Researcher: A phenylalanine on one of the target's helices stands out at this site, with two helices of a 77-residue minibinder gathered around its ring. The target is the putative N-acetyltransferase YjcF from Alphaproteobacteria.

Target sequence: MTWAIEVVTDYTPCEELRRIVFQGEQGVSDEDEWDGLDDQAVHLLATIEGRPVGSARLLTKGGTGKISRVCVLKDVRGSGLGAALIKASVAHFEAQSNVARCMLGAQCHAIGFYEALGFIAYGPVYDDAGIDHRDMERTL

Starting binder: SEEEARAAMLEFMIENVLDLEASGDYPLSMLVTRLFEESEGDAERFLELFEEAAEGEDAMNFLERFREFVEELRRRQ

The predicted pose of the binder on its target:
Amino acid sequence: MTWAIEVVTDYTPCEELRRIVFQGEQGVSDEDEWDGLDDQAVHLLATIEGRPVGSARLLTKGGTGKISRVCVLKDVRGSGLGAALIKASVAHFEAQSNVARCMLGAQCHAIGFYEALGFIAYGPVYDDAGIDHRDMERTL
Amino acid sequence: SEEEARAAMLEFMIENVLDLEASGDYPLSMLVTRLFEESEGDAERFLELFEEAAEGEDAMNFLERFREFVEELRRRQ
Repeated sequence: MTWAIEVVTDYTPCEELRRIVFQGEQGVSDEDEWDGLDDQAVHLLATIEGRPVGSARLLTKGGTGKISRVCVLKDVRGSGLGAALIKASVAHFEAQSNVARCMLGAQCHAIGFYEALGFIAYGPVYDDAGIDHRDMERTL
Repeated sequence: SEEEARAAMLEFMIENVLDLEASGDYPLSMLVTRLFEESEGDAERFLELFEEAAEGEDAMNFLERFREFVEELRRRQ
């Protein structure tokens, strides 16, 4: 099974994937999911033989790249695509001369796995949707 | 080469657990993480534990991929 991950200008497929995963499966509200930042973001789309199967949203502020909204369709989970999207996101920021670090929010139970990808946890534990999280960063 | 097997197990978990965590499959990602710790990184032990606990389509997909991984690991040893 081979995916392709690309930056897309038309991010409509990314929006649909987020509706399916975050809103349909997880019940995220419109107000929480659609925060008005998608027009300023870079969107990665993963496809298998042209079918949209995963996406990530990349935002840059003040030399920091933020990876968020990473999702993978249920039938493709357990394939490694989520890690591939995170690695592709890091590579995208590495190619930008004005980005010195990247970050994401991680569930606390998964911190060790993000550490294996070169991220370091920082800041306080915070609650998101009933699950403890910490921010994690990686210098580029 | 038990060291190589444990390293391969960790790599498998990195790729697949982050897949689950990123997509918000929290019950499965937490279960997999707990059983990975309980198994002490031993793939055969993890398989035993996970087969007893796995429920639902996403867990069965993970189990299928993990079984393929274990077979590859056995073949290399």

How do they meet?

Modeller: All the structures and binding effects here come from a predictive model, not from experiments. That ring is target Phe113, contacted by binder helices 1 and 2. On helix 1, binder Asp19 also hydrogen bonds to the target backbone between Gly78 and Gly82, a glycine-rich loop leading into a helix. Binder helix 4 lies beside that loop.

Researcher: The starting design is the current lead, then. What does Asn16His do in helix 1?

Modeller: Predicted affinity is about the same, so Asn16 stays. Asparagine rests against target Gly78; histidine adds a hydrogen bond to its backbone and reaches Ser79. Extra contacts need not bring a net gain.

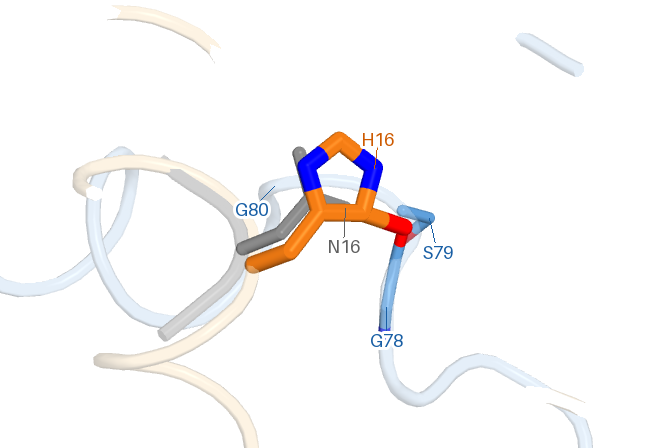
Asn16His beside target Gly78, Ser79 and Gly80, with the old side chain gray, the new one orange and target residues blue. Here and below, any dashes link polar atoms that lie close in one sampled model; some don't hold up in repeat predictions, and the text doesn't count them.

Researcher: And Asp19Phe, a turn further along?

Modeller: The modelled interaction gets weaker, and the variant has no reliable placement. Aspartate hydrogen bonds to the backbone of target Gly78, Ser79, Gly80 and Gly82. A phenyl ring cannot make those bonds, which probably explains the loss.

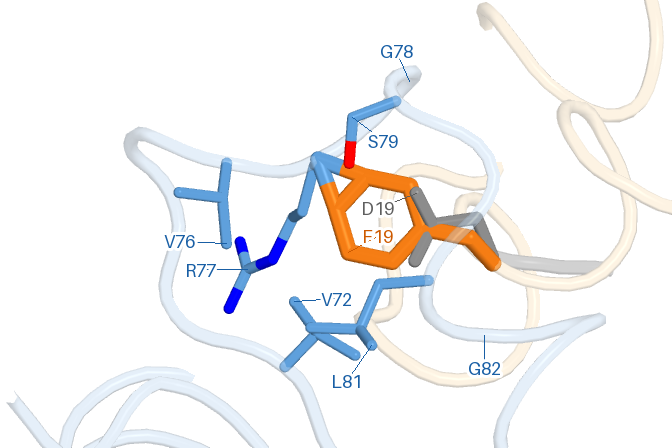
Asp19Phe with the target stretch from Val76 to Ser79, plus Leu81 and Gly82.

Researcher: What about Leu18Tyr next door?

Modeller: It is expected to hurt. Leucine sits against target Phe113, Tyr114 and Leu117, while the tyrosine variant's position is uncertain. Its longer, hydroxyl-tipped side chain may not fit this hydrophobic pocket.

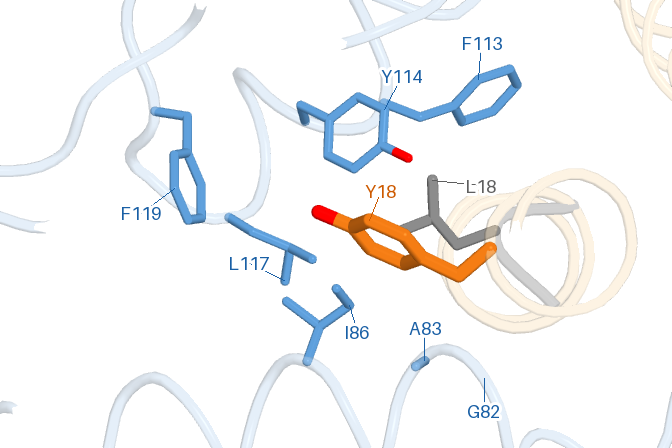
Leu18Tyr among target Ile86, Phe113, Tyr114 and Leu117.

Researcher: How does Ile14Thr fare, also in helix 1?

Modeller: Predicted affinity is far higher, and this becomes the current lead. Isoleucine touches target Phe113, Ala116 and Leu117; threonine keeps only Phe113. Elsewhere, although some packing is lost, binder Glu15 gains a salt bridge to target Lys87, and binder Asp19 bonds to the backbone of target Ala83. The smaller side chain may let the helix settle more favorably.

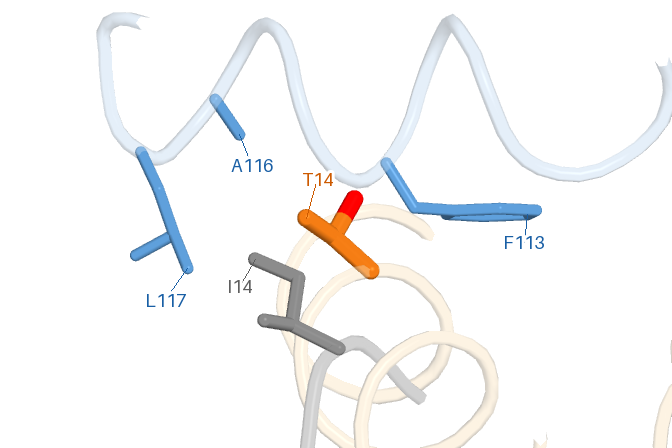
Ile14Thr facing target Phe113, Ala116 and Leu117.

Researcher: What happens with Thr14Leu at the same position?

Modeller: It comes out behind in the prediction, so threonine stays. Both residues touch target Phe113, and the contacts don't explain the difference. With isoleucine also trailing, the position seems to prefer something smaller or more polar.

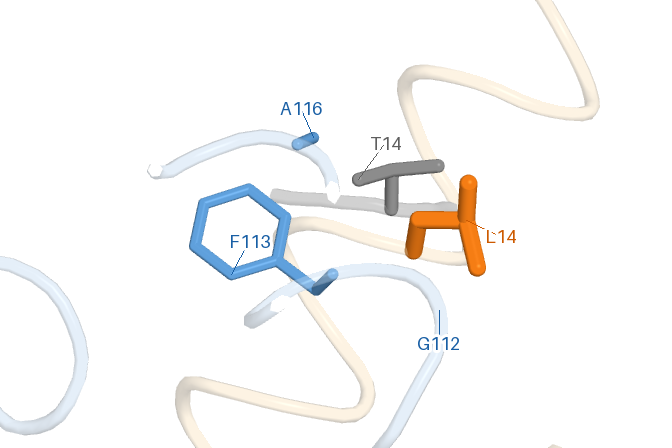
Thr14Leu near target Gly112, Phe113 and Ala116.

Researcher: And the neighboring mutation, Glu15Asn?

Modeller: That variant is less likely to bind, by the model. The salt bridge to target Lys87 gives way to a contact with Gly80, the binder shifts, and its Asp19 loses the bond to target Ala83. Removing the charge may be responsible, though the shift complicates that reading.

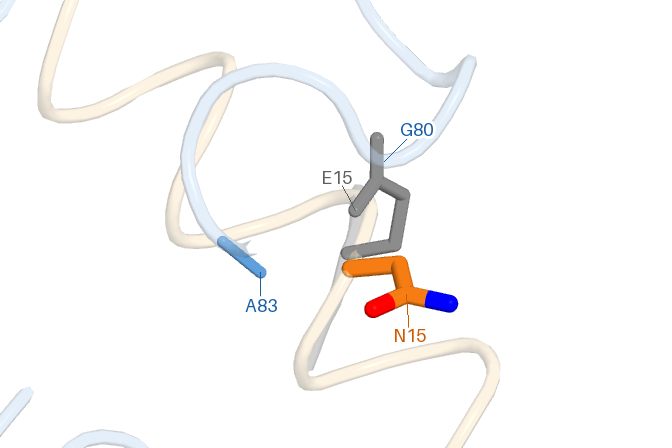
Glu15Asn near target Gly80 and Ala83, with the old binder superimposed on the new pose.

Researcher: How does a trial combining Asp25Asn, Phe36Tyr and Asn61Glu turn out?

Modeller: The modelled interaction gets stronger, and all three enter the current lead. In the binder's loop, Asn25 still touches target Arg77 but lacks aspartate's salt bridge. On helix 2, Tyr36 reaches target Phe113, where phenylalanine had no consistent contact in the previous lead. On helix 4, Glu61 gives up asparagine's bonds to the backbone of target Asp75 and Arg77. The binder also shifts, bringing its Leu10 and Met13 onto target Phe113. Better coverage of that ring could outweigh the lost polar contacts, but no single mutation can take the credit.

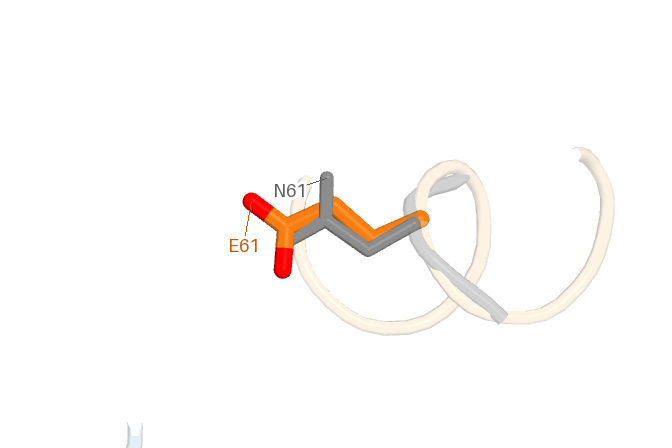
Asn61Glu, with the old binder superimposed on the new pose and no target residue near enough to draw.

Researcher: What about Leu18Asn, Ala22Leu and Tyr26Thr together?

Modeller: They fall far behind in the prediction, with no dependable bound arrangement. In the current lead, binder Leu18 contacts target Ala83, Phe113 and Tyr114. Binder Ala22, late in helix 1, nestles against target Val70, Cys71 and Val72, while binder Tyr26 on helix 2 meets target Gln26, Gln107 and Ile131. Lost packing or crowding could be at fault, and the effects can't be separated.

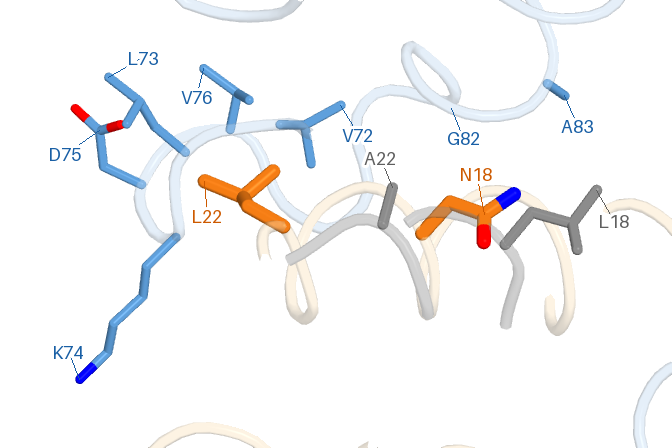
Ala22Leu and Leu18Asn near target Val72, Gly82 and Ala83, with the variant superimposed on the earlier pose.

Researcher: And Met13Trp with Asp58Gln and Arg65Asn?

Modeller: Predicted affinity is far lower, and the model cannot place the binder with confidence. Binder Met13 had touched target Phe113. On helix 4, Asp58 had formed salt bridges with target Lys74 and Arg77, and binder Arg65 had rested on target Gly78. Lost charge pairing and tryptophan's bulk are both plausible causes.

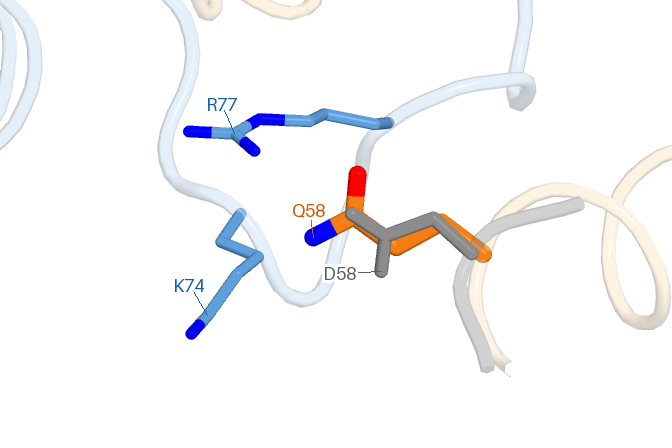
Asp58Gln beside target Lys74 and Arg77.

Researcher: What does Leu18Tyr do on the current lead?

Modeller: Here it is expected to hurt badly. Leucine lies against target Ala83, Phe113 and Tyr114, and tyrosine again leaves the placement unresolved. A loss in both backgrounds suggests that the pocket itself suits tyrosine poorly.

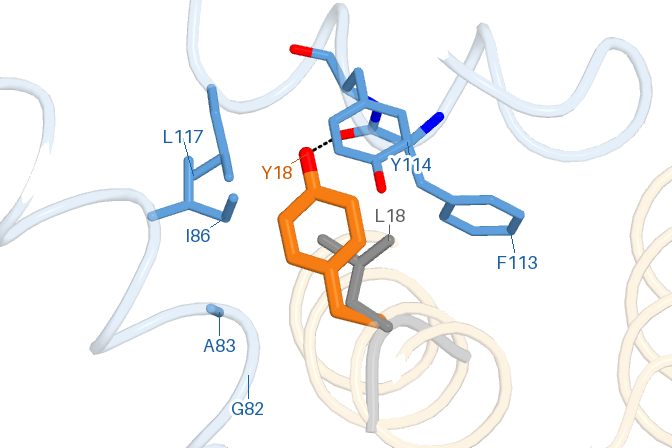
Leu18Tyr among target Ala83, Ile86, Phe113 and Tyr114.

Researcher: How do Leu10Arg, Gly24Gln and Asp58Tyr fare as a set?

Modeller: By the model, this variant is much less likely to bind, and its contacts are uncertain. It replaces a helix 1 leucine on target Phe113 and Ala116, a loop glycine grazing target Val21 and Gln26, and the aspartate paired with target Lys74 and Arg77. The loop may need glycine's flexibility, or the salt bridges may matter; this trial isolates neither.

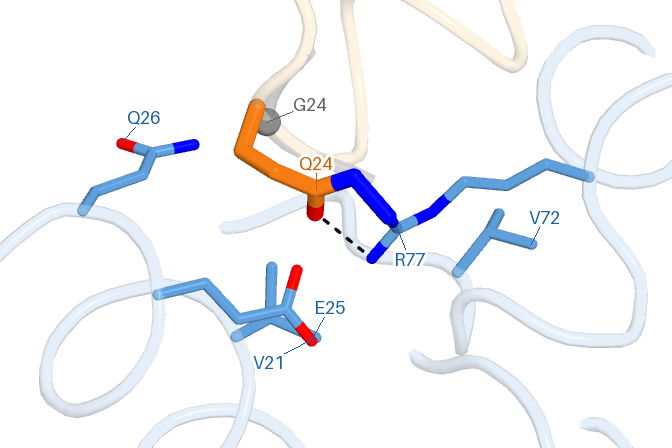
Gly24Gln near target Val21, Glu25, Gln26 and Arg77.

Researcher: What about Glu21Ile in helix 1?

Modeller: It comes out ahead in the prediction and joins the current lead. Glutamate hydrogen bonds to target His109, whereas isoleucine packs against it. Partly burying a carboxylate costs favorable interactions with water, so a nonpolar contact may be the better bargain here.

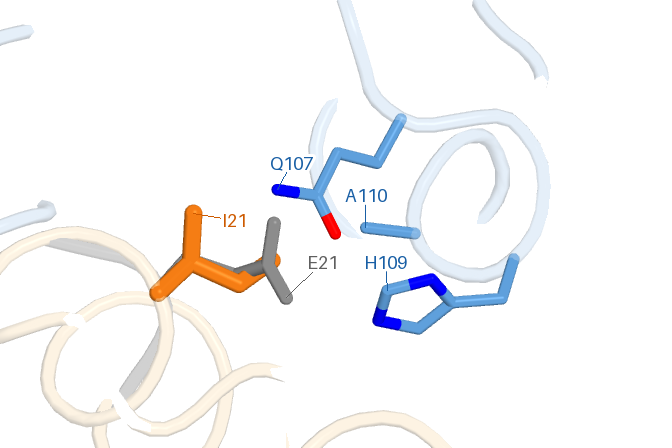
Glu21Ile beside target Gln107, His109 and Ala110.

Researcher: And Val17Phe, one turn earlier?

Modeller: The modelled interaction gets much weaker. Valine touches target Phe113, and phenylalanine extends to His109 and Ala110 as well. But binder Leu18 loses target Phe113, and binder Leu20 loses target Arg77. The larger ring appears to gain its contacts at its neighbors' expense.

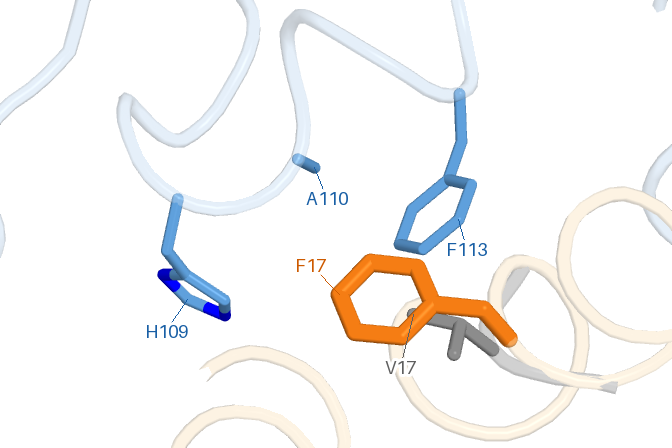
Val17Phe facing target His109, Ala110 and Phe113.

Researcher: What does Tyr26Asp do in helix 2?

Modeller: Predicted affinity drops sharply, and no trustworthy pose emerges. The binder's tyrosine hydrogen bonds to target Gln26 and lies against it, Gln107 and Ile131. Aspartate is probably too short to span that surface, and it puts a charge where the ring was.

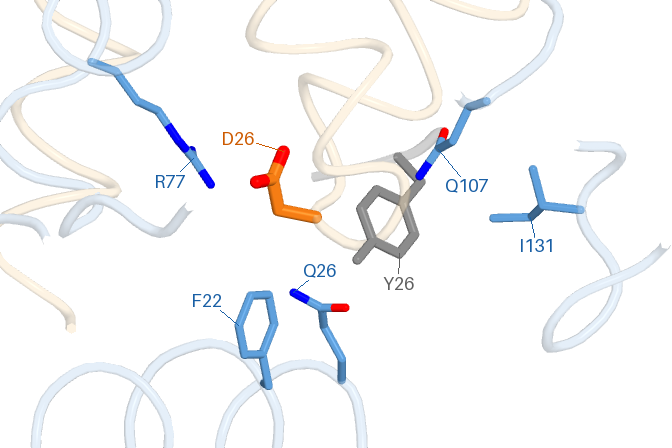
Tyr26Asp near target Gln26, Gln107 and Ile131, with the variant superimposed on the earlier pose.

Researcher: How about Ala22Leu, Ser23Glu and Arg65Glu?

Modeller: Together they are expected to hurt greatly. Binder Leu22 lacks alanine's backbone hydrogen bond to target Val72. Binder Glu23 still touches target Arg77 but loses serine's hydrogen bonds to it, and binder Glu65 only brushes target Gly78, where arginine lay against both Arg77 and Gly78. Larger residues may pry the end of helix 1 away, though no mutation can be blamed alone.

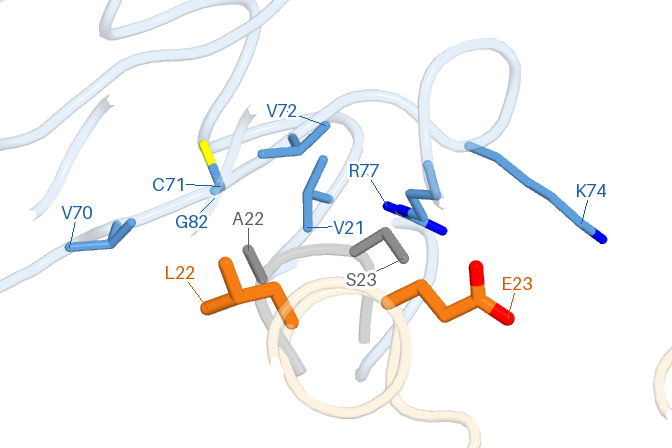
Ser23Glu and Ala22Leu beside target Val70, Val72, Arg77 and Gly82.

Researcher: And Leu20Arg in helix 1?

Modeller: It lands far behind in the prediction. Leucine lies along target Arg77; arginine does too, but brings positive charges close together. Binder Ser23 also loses its hydrogen bonds to that residue. Repulsion is the likely cause, despite a new salt bridge from binder Glu61 to target Arg77.

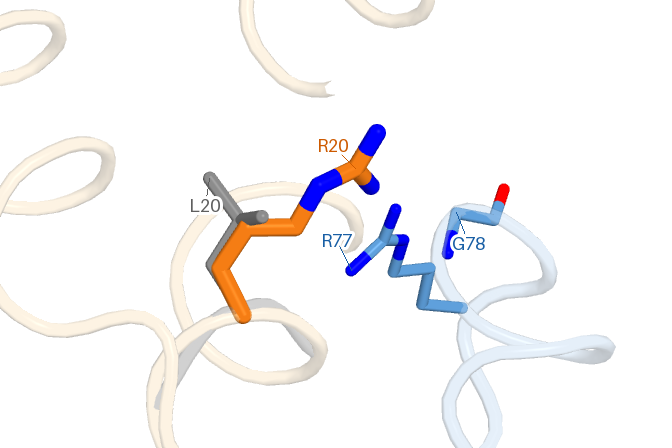
Leu20Arg next to target Arg77 and Gly78.

Researcher: What happens with Leu10Lys?

Modeller: The modelled interaction is essentially unchanged, and leucine stays. It contacts target Phe113 and Ala116, while lysine only skims Gly112 and Ala116. That packing seems dispensable, perhaps because it lies at the edge of the interface.

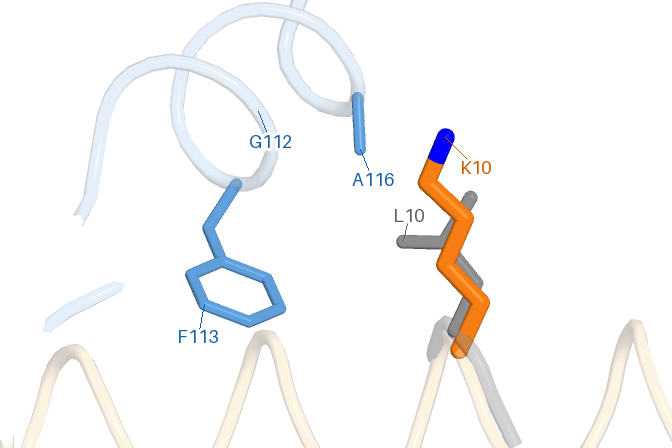
Leu10Lys near target Gly112, Phe113 and Ala116.

Researcher: How does Leu18Ile compare?

Modeller: It comes out about level in the prediction, so the current lead stands. Isoleucine keeps target Tyr114 and trades Ala83 and Phe113 for Gly82 and Ile86. The pocket apparently accepts another aliphatic shape of the same size.

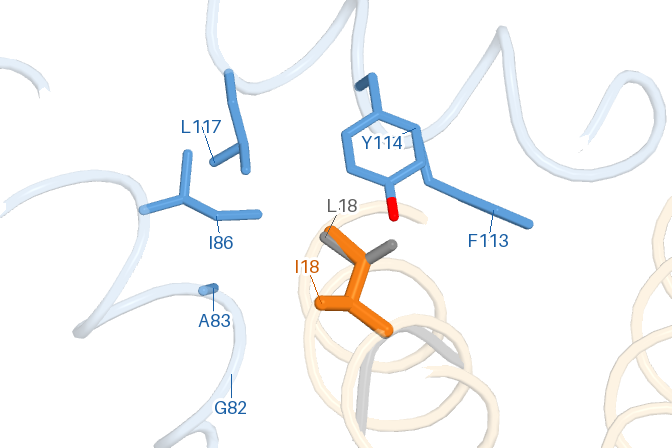
Leu18Ile among target Gly82, Ala83, Ile86, Phe113 and Tyr114.

Researcher: And Leu18Glu?

Modeller: Predicted affinity is lower, and leucine is kept. Glutamate touches the same target residues as isoleucine and adds a hydrogen bond to Tyr114. That bond probably cannot repay the cost of burying a charge.

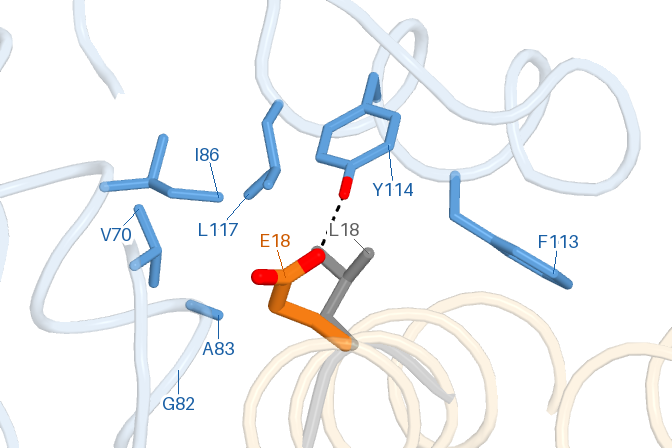
Leu18Glu among target Gly82, Ile86, Phe113 and Tyr114.

Researcher: Which design ranks best overall?

Modeller: The one carrying Ile14Thr, Glu21Ile, Asp25Asn, Phe36Tyr and Asn61Glu. Its predicted affinity is far higher than the starting design's, and its interface is modelled with confidence.

Final binder: SEEEARAAMLEFMTENVLDLIASGNYPLSMLVTRLYEESEGDAERFLELFEEAAEGEDAMEFLERFREFVEELRRRQ

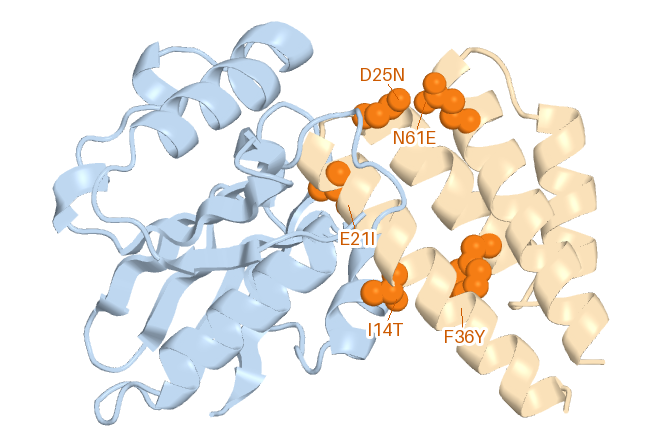
The whole final complex, with the target pale blue, the binder pale orange and side chains that differ from the start as orange spheres.

Researcher: So what does this target want from a binder?

Modeller: The predictions favor a closely fitted helix 1. Binder Asp19 supplies a short carboxylate for the backbone of the target's glycine-rich loop. Around target Phe113, they favor modest side chains: threonine at binder position 14, valine at 17, and leucine or isoleucine at 18. Nonpolar residues suit binder positions 20 and 21, against target Arg77 and His109 respectively, and glutamate is preferred to asparagine at 15. On helix 2, Tyr26 offers both a broad ring and a hydrogen bond.

Small residues at binder positions 22 to 24, tyrosine at 36, and an acid at 58 facing target Lys74 and Arg77 also look favorable, though that evidence comes only from combined mutations. Binder positions 10 and 16 show some tolerance.

The predictions argue against aromatic rings at binder positions 17, 18 and 19, larger aliphatic residues at 14, negative charge at 18 or 26, and positive charge at 20, beside target Arg77.